Side-chain replacements in an antibody Fv against a DUF2218 protein

The target is the DUF2218 domain-containing protein from Terasakiella pusilla: MIGCHAIVKTEQASKYLQQLCKHFSHKIEVEYTPTAGLIKFPPAFCELKATPDSLTFYFETESTENQKVYQDVLESHLVRFAHKETLSFVWKEGAV

The starting Fv, numbered sequentially along each chain, is: VH: EVQLVESGGVVVQPGGSLRLSCAASGFTFSDYNMSWVRQAPGKGLEWVSLIRSKGNKTYYADSVKGRFTISRDNSKNSLYLQMSSLRAEDTALYYCASWLWNFDDPPYSYIVVWGKGTTVTVSS VL: DIQMTQSPSSLSASVGDRVTITCQASQVIDLDLNWYQQKPGKAPKLLIYDVISLQTGVPSRFSGSGSGTDFTFTISSLQPEDIATYYCQQDDKKGWTFGPGTKVDIK

Backbone model:
């Protein structure tokens, strides 16, 4: 398993965390609170953390090819929730 | 390789009871929520019930609430629907179905797996 | 509970025609709207999930759009193999809701 992360600056972090987790929970296993989330994409998973000014993603996946797939999935969903702002994603290897 | 196989559908009298089963294979059953969906002859799809992956939460359509009970046994990869107080309008083909995350080839995506269905006929 | 409606209930069109089906939810839904194709005697087949996402192996002539309560499914150029009934479906962790379906035939 290999890790990657992104820190997205936004004052709506908790809102987006909950929207993402609620959406995926309709189909797959998800656990979340207003400030922390875990989305299981077997065999991979994504951890989310919300602060007042950032939303942090940490992914563990089986390959770098799969990392891009999961990154694209999360970005496309988050962009569709973020109607009133443009979000910037910079993915880096490893944990935060 | 991913399969859902329903069984237990028969002809039953109004007021009767019946238990449907759904056997799952080819995926980690305990990771996924499961649904029952039915379709009356010549009619549309009607969702019946959903059970969360851990079995700790269940939900029902209003038309079956109080009469049907969904359950699962994750050790046997099995989903069940216990039906009671059956009515003529419960006559239908009953499917089990699930959303899965498919990893066979990139780009990876959701899939929905359906069984072939099992027919319940409620007839006096 | 969310109620779903579809329009039209049925239609006939010629091969090559653009076909449009609409679906309306009784409440605002975010991304949780899917489209299924069902042929007689077969289980439903997922075509589009999360409003716009094409399922693997589904031809690009199928598309989805919409937001809020109003959603649209389009076949850009109807083919003979597209004769089927099409359902919209809202999914939620507490259950699903299907629209009543739209039967599509070839003239």
């Amino acid at each position: 398993m290999i890790g990657c992360h992104a820190i997205v600056k936004t004052e709506q972090a908790s809102k987006y965390l909950q929207q993402l987790c609620k959406h995926f929970s309709h189909k797959i296993e998800v656990e979340y609170t207003p400030t922390a989330g875990l989305i299981k994409f077997p065999p991979a998973f994504c951890e989310l953390k919300a602060t007042p000014d950032s939303l942090t993603f940490y992914f563990e996946t089986e390959s770098t090819e799969n990392q891009k797939v999961y990154q694209d999935v999360l970005e496309s969903h988050l962009v569709r929730f973020a109607h009133k702002e443009t979000l910037s994603f910079v993915w880096k290897e490893g944990a935060v | 390789e991913v399969q859902l196989v329903e069984s237990g559908g028969v002809v039953v009298q109004p007021g009767g009871s019946l238990r449907l089963s759904c056997a799952a294979s080819g995926f980690t059953f305990s990771d996924y929520n499961m649904s029952w969906v039915r379709q009356a002859p010549g009619k549309g799809l009607e969702w019946v019930s959903l059970i969360r992956s851990k079995g700790n939460k269940t939900y029902y359509a209003d038309s079956v609430k109080g009469r049907f009970t969904i359950s699962r046994d994750n050790s046997k990869n099995s989903l069940y629907l216990q039906m009671s107080s059956l009515r003529a309008e419960d006559t239908a083909l009953y499917y089990c179905a699930s959303w899965l995350w498919n990893f066979d080839d990139p780009p990876y995506s959701y899939i929905v797996v359906w069984g072939k269905g099992t027919t319940v006929t409620v007839s006096s | 509970d969310i109620q779903m409606t579809q329009s039209p209930s049925s239609l006939s069109a010629s091969v090559g025609d653009r076909v449009t089906i609409t679906c309306q939810a009784s409440q605002v839904i975010d991304l949780d709207l899917n489209w299924y194709q069902q042929k007689p005697g077969k289980a439903p087949k997922l075509l589009i999930y999360d409003v716009i996402s094409l399922q693997t192996g589904v031809p690009s002539r199928f598309s989805g759009s919409g937001s809020g309560t109003d959603f649209t499914f389009t076949i850009s150029s109807l083919q003979p193999e597209d004769i089927a009934t099409y359902y919209c479906q809202q999914d939620d962790k507490k259950g699903w809701t299907f629209g009543p379906g739209t039967k599509v035939d070839i003239k």

All structures and binding outcomes here are computational predictions, and none comes from an experiment.

Round 1 makes VH Y110W in CDR-H3, and predicted binding is stronger. The tyrosine rests against target F24 and K27, and the tryptophan keeps both while also reaching I28. VL D92 slips away from target H26, but the larger ring probably makes up for that by covering more of a mostly nonpolar patch. This design becomes the template, meaning the best so far, on which the next replacement is made.

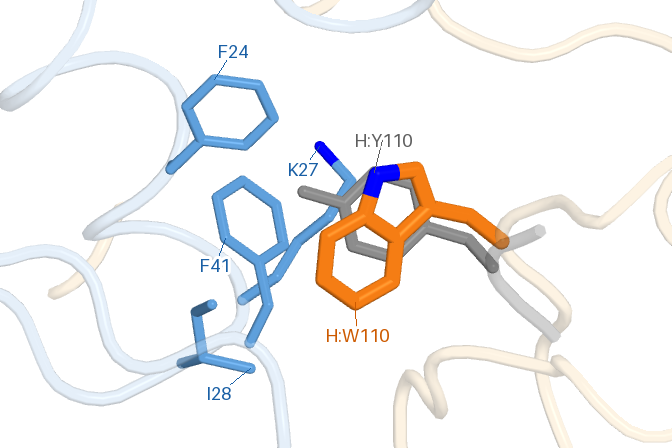
VH Y110W, with the old side chain in gray, the new one in orange, and target F24, K27, I28 and F41 in blue. Only one of the repeated predictions is pictured each time, with dashes for its possible hydrogen bonds; the text follows the consensus of the predictions, so the two can differ.

Round 2 combines VH W99R and VH Y108G in CDR-H3 with VL V51L in CDR-L2. Predicted binding is weaker, so the template stays. VH R99 lies against target K27 as the tryptophan does, but brings a positive charge toward a lysine. Glycine gives up VH Y108's hydrogen bond to target N66 and most of its contact with V69, which VH P107 now meets. VL L51 loses a faint contact with target R80. Either VH replacement could plausibly account for the loss, but their effects cannot be separated.

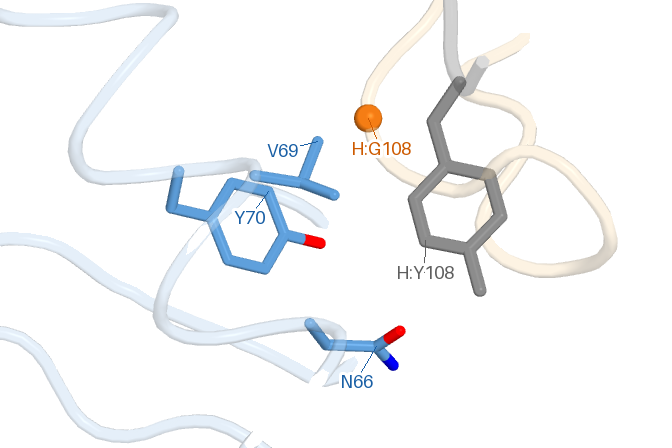
VH Y108G beside target N66, V69 and Y70.

In round 3, VH N33Y in CDR-H1 leaves predicted binding about the same. The asparagine only grazes target S25 through I28, whereas the tyrosine lies along S25 through E29 and hydrogen bonds to the backbone of S25 and I28. The contacts do not explain why this fuller fit brings no gain. The template keeps the asparagine.

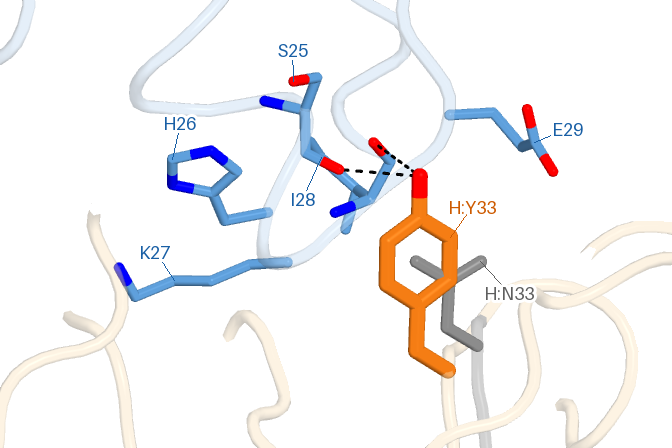
VH N33Y along target S25 through E29.

Round 4 tries VL D92L in CDR-L3, with no real change in predicted binding. The aspartate hardly reaches target H26. The leucine leans on target K22 and has a backbone hydrogen bond with H26, while neighboring VL D91 loses its own. This looks like an even trade, and it is not carried forward.

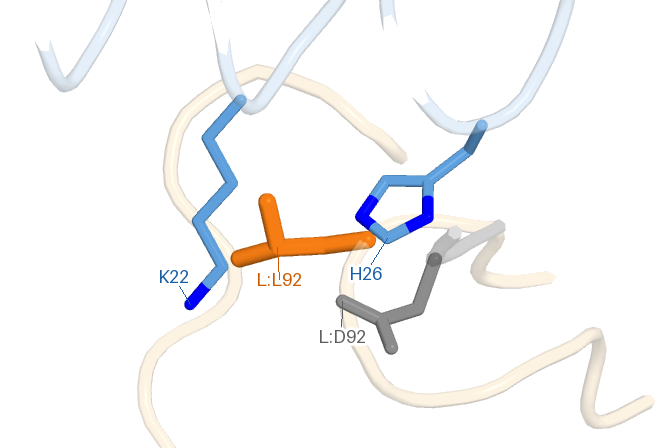
VL D92L with target K22 and H26, the old binder overlaid on the new pose.

With VH W110K in round 5, predicted binding is far weaker. The tryptophan covers target F24, K27 and I28, but the lysine variant cannot be placed reliably, so its contacts are unknown. A likely cause is the loss of a broad ring together with a new positive charge near target K27. The template retains VH W110.

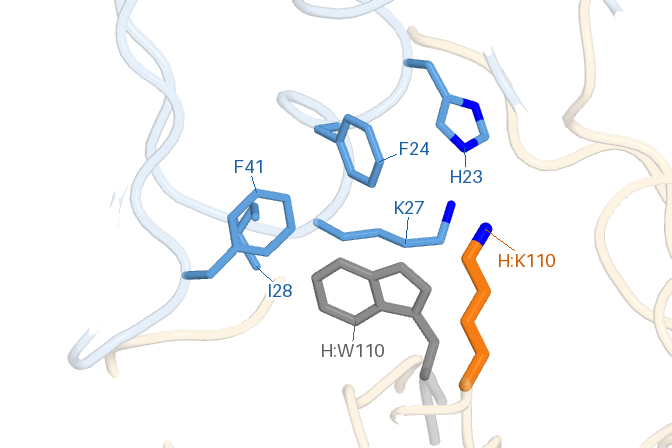
VH W110K with target H23, F24, K27, I28 and F41.

Round 6 brings together VH K54E in CDR-H2 and VL D50L and VL I52Y in CDR-L2. Predicted binding is much weaker, and all are dropped. In the template, VH K54 skims target E29, VL I52 rests on target R80, and VL D50 hydrogen bonds to target H23 and H77, forms a salt bridge with K27 and has a backbone hydrogen bond with R80. The variant has no trustworthy bound structure. Leucine cannot supply the aspartate's side-chain bonds, which makes VL D50L the leading suspect, though an acid near target E29 or a bulkier ring near R80 could also hurt.

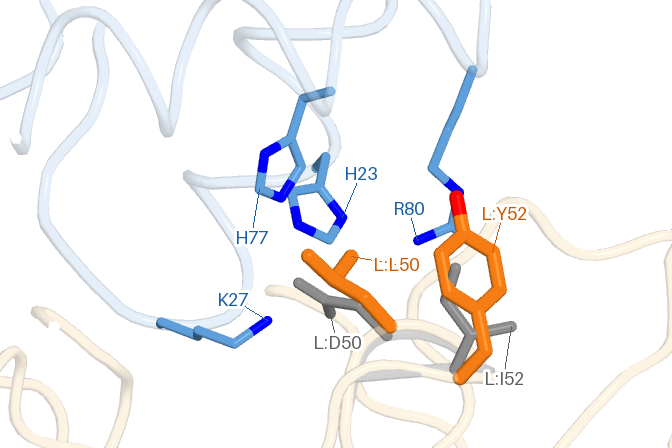
VL D50L and VL I52Y, overlaid on the earlier design's pose, with target H23, K27, H77 and R80.

Round 7 makes VL D91E in CDR-L3 and gives stronger predicted binding. The glutamate preserves the aspartate's salt bridge to target K27 and backbone hydrogen bond with H26, and it also settles against H26. Its extra methylene seems to improve the fit without giving up the charge pairing. VL E91 joins the template.

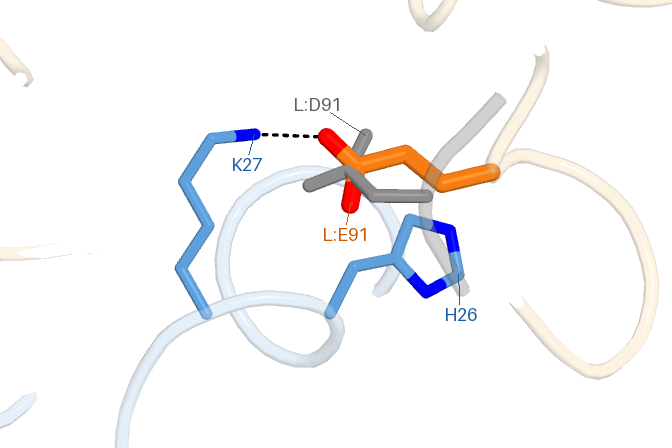
VL D91E next to target H26 and K27.

Round 8, VH W101F in CDR-H3, leaves predicted binding essentially level. The tryptophan touches target V69, Y70 and V73 and hydrogen bonds to Y70, while the phenylalanine holds only the valines. Elsewhere VH Y108 gains a hydrogen bond to target E65, and VL D32 loses a salt bridge to target K27. A smaller aromatic ring appears adequate on this helix, but the template is unchanged.

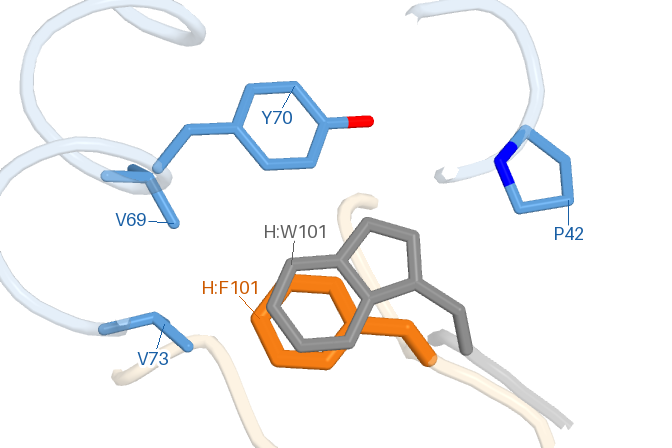
VH W101F among target P42, V69, Y70 and V73.

In round 9, VH Y32L in CDR-H1 makes predicted binding weaker. The tyrosine sits against target I28 and P42, whereas the leucine only brushes K27 and I28. Next door, VH N33 loses its contact and main-chain hydrogen bond with target K27, although VL D50 gains a salt bridge to that lysine. The ring may both fill space and hold its loop in position, and it stays in the template.

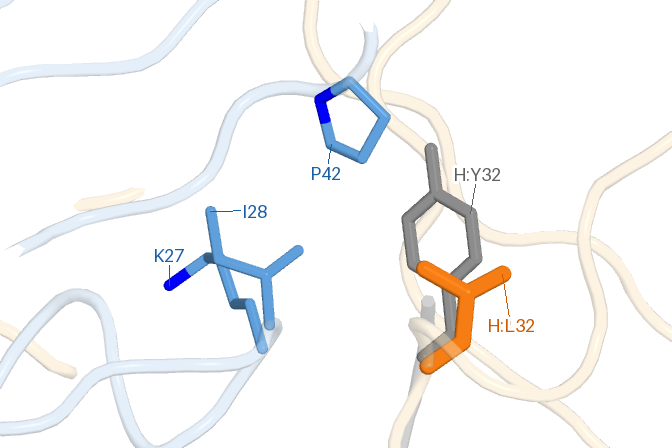
VH Y32L near target K27, I28 and P42.

Round 10 tests VL E91R, and predicted binding comes out far weaker. The arginine still lies against target H26 and K27, but the glutamate's backbone hydrogen bond is gone, and its salt bridge gives way to a positive charge close to K27. VL D92 also loses a salt bridge with target K22, while VL K93 is no longer close to that residue. Turning attraction into repulsion at target K27 is the simplest explanation, and the glutamate stays.

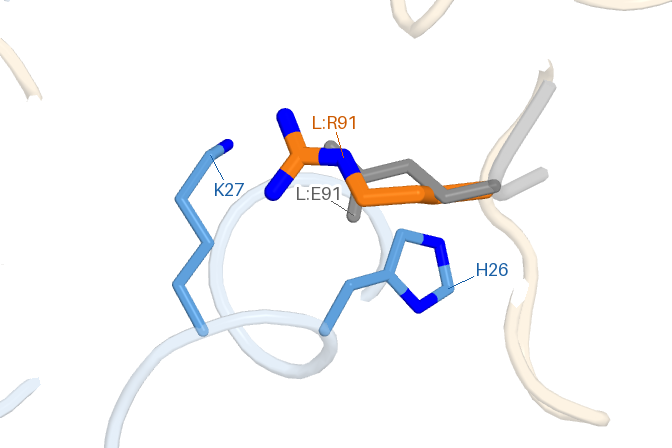
VL E91R with target H26 and K27.

After VH Y108W in round 11, predicted binding is much as before. Either ring rests on target V69, and the larger one finds no new partner, so the added bulk seems to go unused. The salt bridge from VL D32 to target K27 again disappears without evident cost. The template keeps the tyrosine.

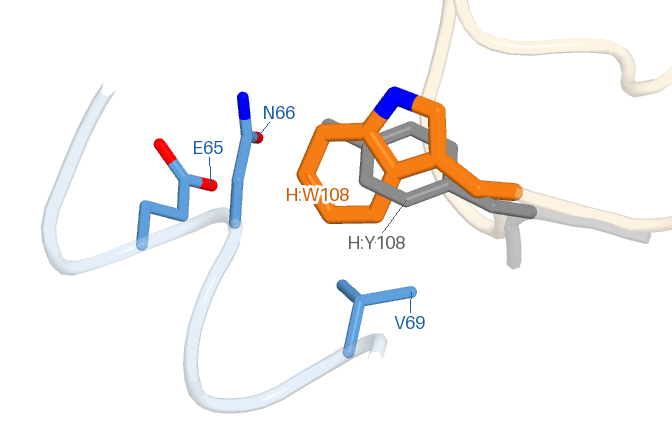
VH Y108W beside target E65, N66 and V69.

Round 12 combines VH R52L in CDR-H2 with VL D30G and VL L31Y in CDR-L1. The result is weaker predicted binding, and none is kept. VH L52 lacks the arginine's hydrogen bond to the backbone of target V30. VL D30 and VL L31 both touch target F81, but neither replacement does, leaving the tyrosine on R80 alone. VH W101 picks up target F41, and VL D32 loses its salt bridge. Uncovering F81 and losing the V30 bond are both credible causes, with neither isolated.

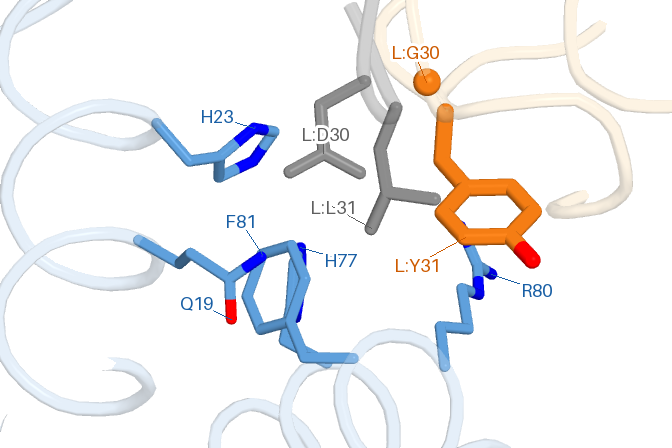
VL L31Y and VL D30G with target Q19, H23, H77, R80 and F81.

Round 13 makes VH W110D, which leaves predicted binding far weaker and is discarded. In the current template the tryptophan spans target F24, K27, I28 and F41, while the aspartate variant has no dependable placement. An acid might seem a natural partner for K27, yet both charges fare badly here. That suggests this position needs a large, mostly nonpolar surface against the target's hydrophobic side chains.

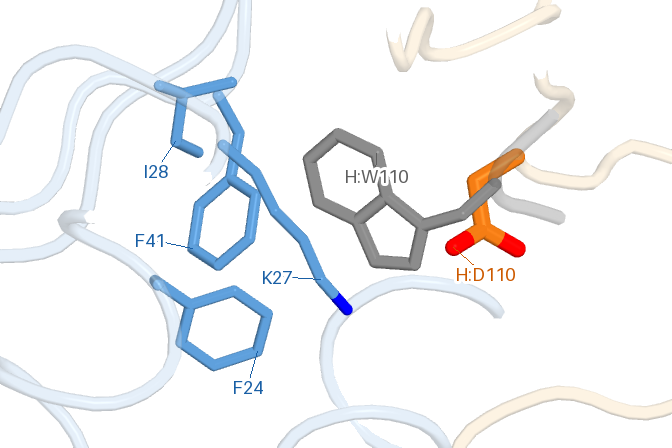
VH W110D with target F24, K27, I28 and F41.

Round 14 introduces VL D32I in CDR-L1, and predicted binding is much weaker. The isoleucine still touches target H23 and H26 but cannot reproduce the aspartate's hydrogen bonds to them or its salt bridge to K27. VH N33 also loses its hold on target S25 and K27. New bonds from VH R52 to the target S25 backbone and from VL D30 to target K22 do not compensate. Since the VL D32 salt bridge vanishes harmlessly in rounds 8 and 11, the histidine bonds are probably the more important loss. The aspartate stays.

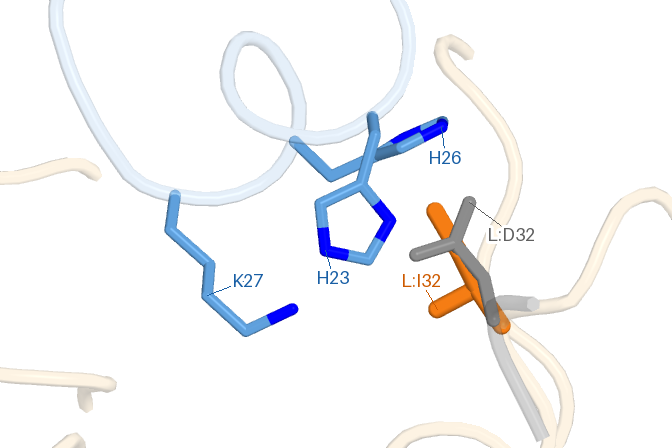
VL D32I near target H23, H26 and K27.

Round 15 makes VH I111S in CDR-H3 along with VL D92Y and VL K93E in CDR-L3. Predicted binding is stronger, and all three enter the template. VL K93 holds a positive charge near target K22, and the glutamate turns that into a salt bridge. VL Y92 gives up the aspartate's salt bridge to K22 but lies against that lysine, keeps the backbone hydrogen bond with it and adds one with target H26. Neither residue at VH 111 has a lasting target contact, and VL D32 loses its salt bridge. The charge reversal is an appealing explanation, but the gain belongs to the set.

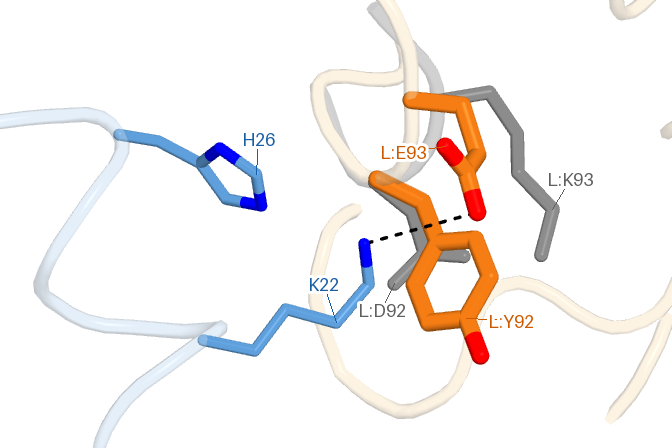
VL D92Y and VL K93E beside target K22 and H26.

Round 16 repeats VH W101F on the updated template, and predicted binding again holds steady. The phenylalanine keeps contact with target V69 and Y70 and adds V73, but lacks the hydrogen bond to Y70. Nearby VH F103 comes away from target N66 and Y70. The hydrogen bond thus looks dispensable in both backgrounds, though the template retains tryptophan.

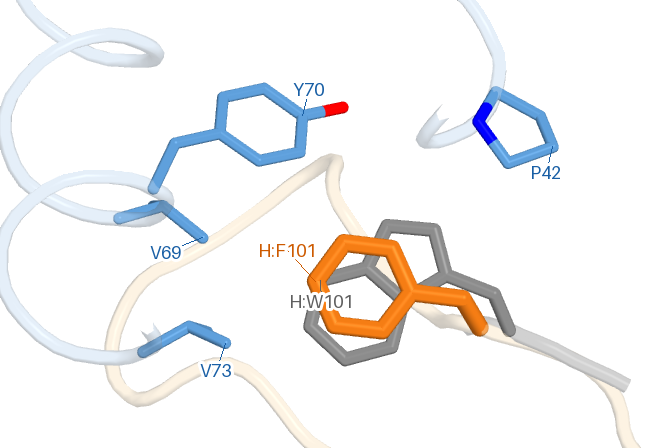
VH W101F with target P42, V69, Y70 and V73.

With VH L100S in CDR-H3, round 17 gives weaker predicted binding. Neither side chain touches the target consistently, so direct contacts do not explain it. VH F103 leaves target N66 and Y70, but that also happens in round 16 without penalty, and new bonds even form from VH D31, VH Y108 and VL D50 to target E29, N66 and K27, respectively. The leucine may support the loop's shape, and it is retained.

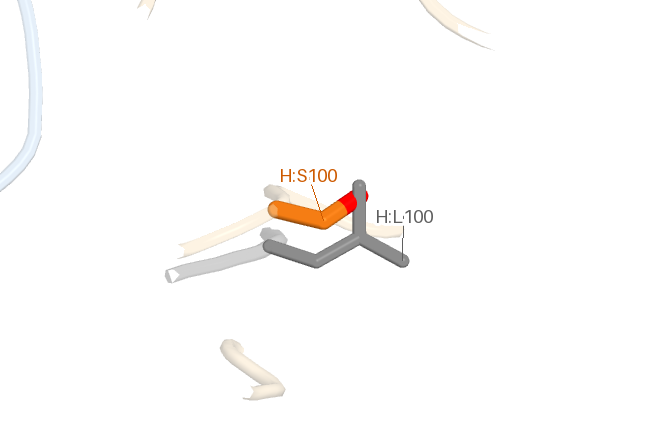
VH L100S, with no target residue near enough to be drawn.

Round 18 tries VH Y32R. Predicted binding is weaker, and the template stands. The arginine makes only glancing contact with target I28, where the tyrosine sits firmly. VH D31 loses target P42, and VH N33 loses its contact and main-chain hydrogen bond with target K27, as it does in round 9. New polar bonds from VH R52, VL D32 and VL D50 do not offset this, which supports the idea that the tyrosine positions CDR-H1.

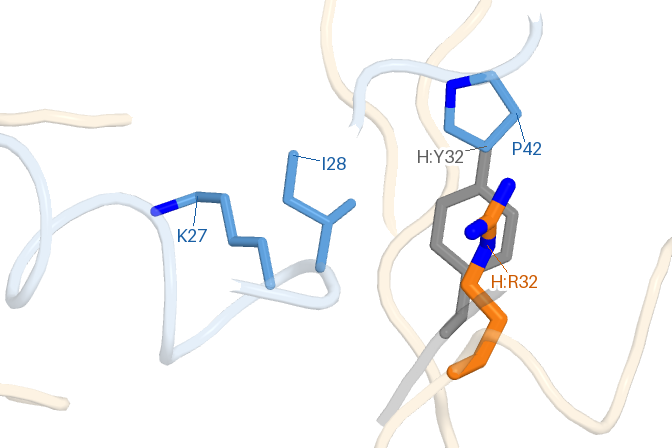
VH Y32R near target K27, I28 and P42.

The best design overall is the template from round 15, carrying VH Y110W and I111S and VL D91E, D92Y and K93E. Its predicted binding is far stronger than that of the starting Fv, with moderate confidence in the modelled interface.

Its sequence is: VH: EVQLVESGGVVVQPGGSLRLSCAASGFTFSDYNMSWVRQAPGKGLEWVSLIRSKGNKTYYADSVKGRFTISRDNSKNSLYLQMSSLRAEDTALYYCASWLWNFDDPPYSWSVVWGKGTTVTVSS VL: DIQMTQSPSSLSASVGDRVTITCQASQVIDLDLNWYQQKPGKAPKLLIYDVISLQTGVPSRFSGSGSGTDFTFTISSLQPEDIATYYCQQEYEKGWTFGPGTKVDIK

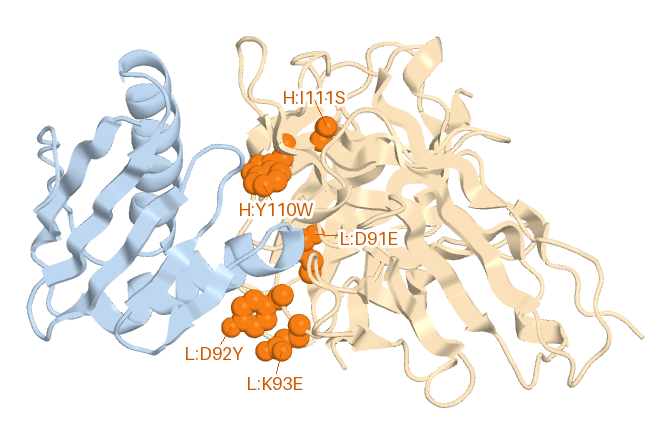
The whole final complex, with the target in pale blue, the binder in pale orange and the side chains that differ from the start as orange spheres.

For this target, the predictions favor aromatic cover on the VH side. VH 110 does best with tryptophan over target F24, K27, I28 and F41, and VH 32 prefers tyrosine to leucine or arginine against target I28. The helix around target V69 is more tolerant, accepting tryptophan or phenylalanine at VH 101 and tyrosine or tryptophan at VH 108.

On the VL side, they favor acids facing the target's lysines and histidines: glutamate at VL 91 for K27 and H26, and aspartate at VL 32 near H23 and H26. Aspartate at VL 50 for target H23 and H77, and tyrosine at VL 92 with glutamate at VL 93 for target K22, also look favorable, though that evidence comes from combined replacements. The predictions argue against a charged side chain at VH 110, a positive one at VL 91, hydrophobic substitutes for the acids that bond to the histidines, and trading VH L100 for serine merely because it makes no steady contact with the target.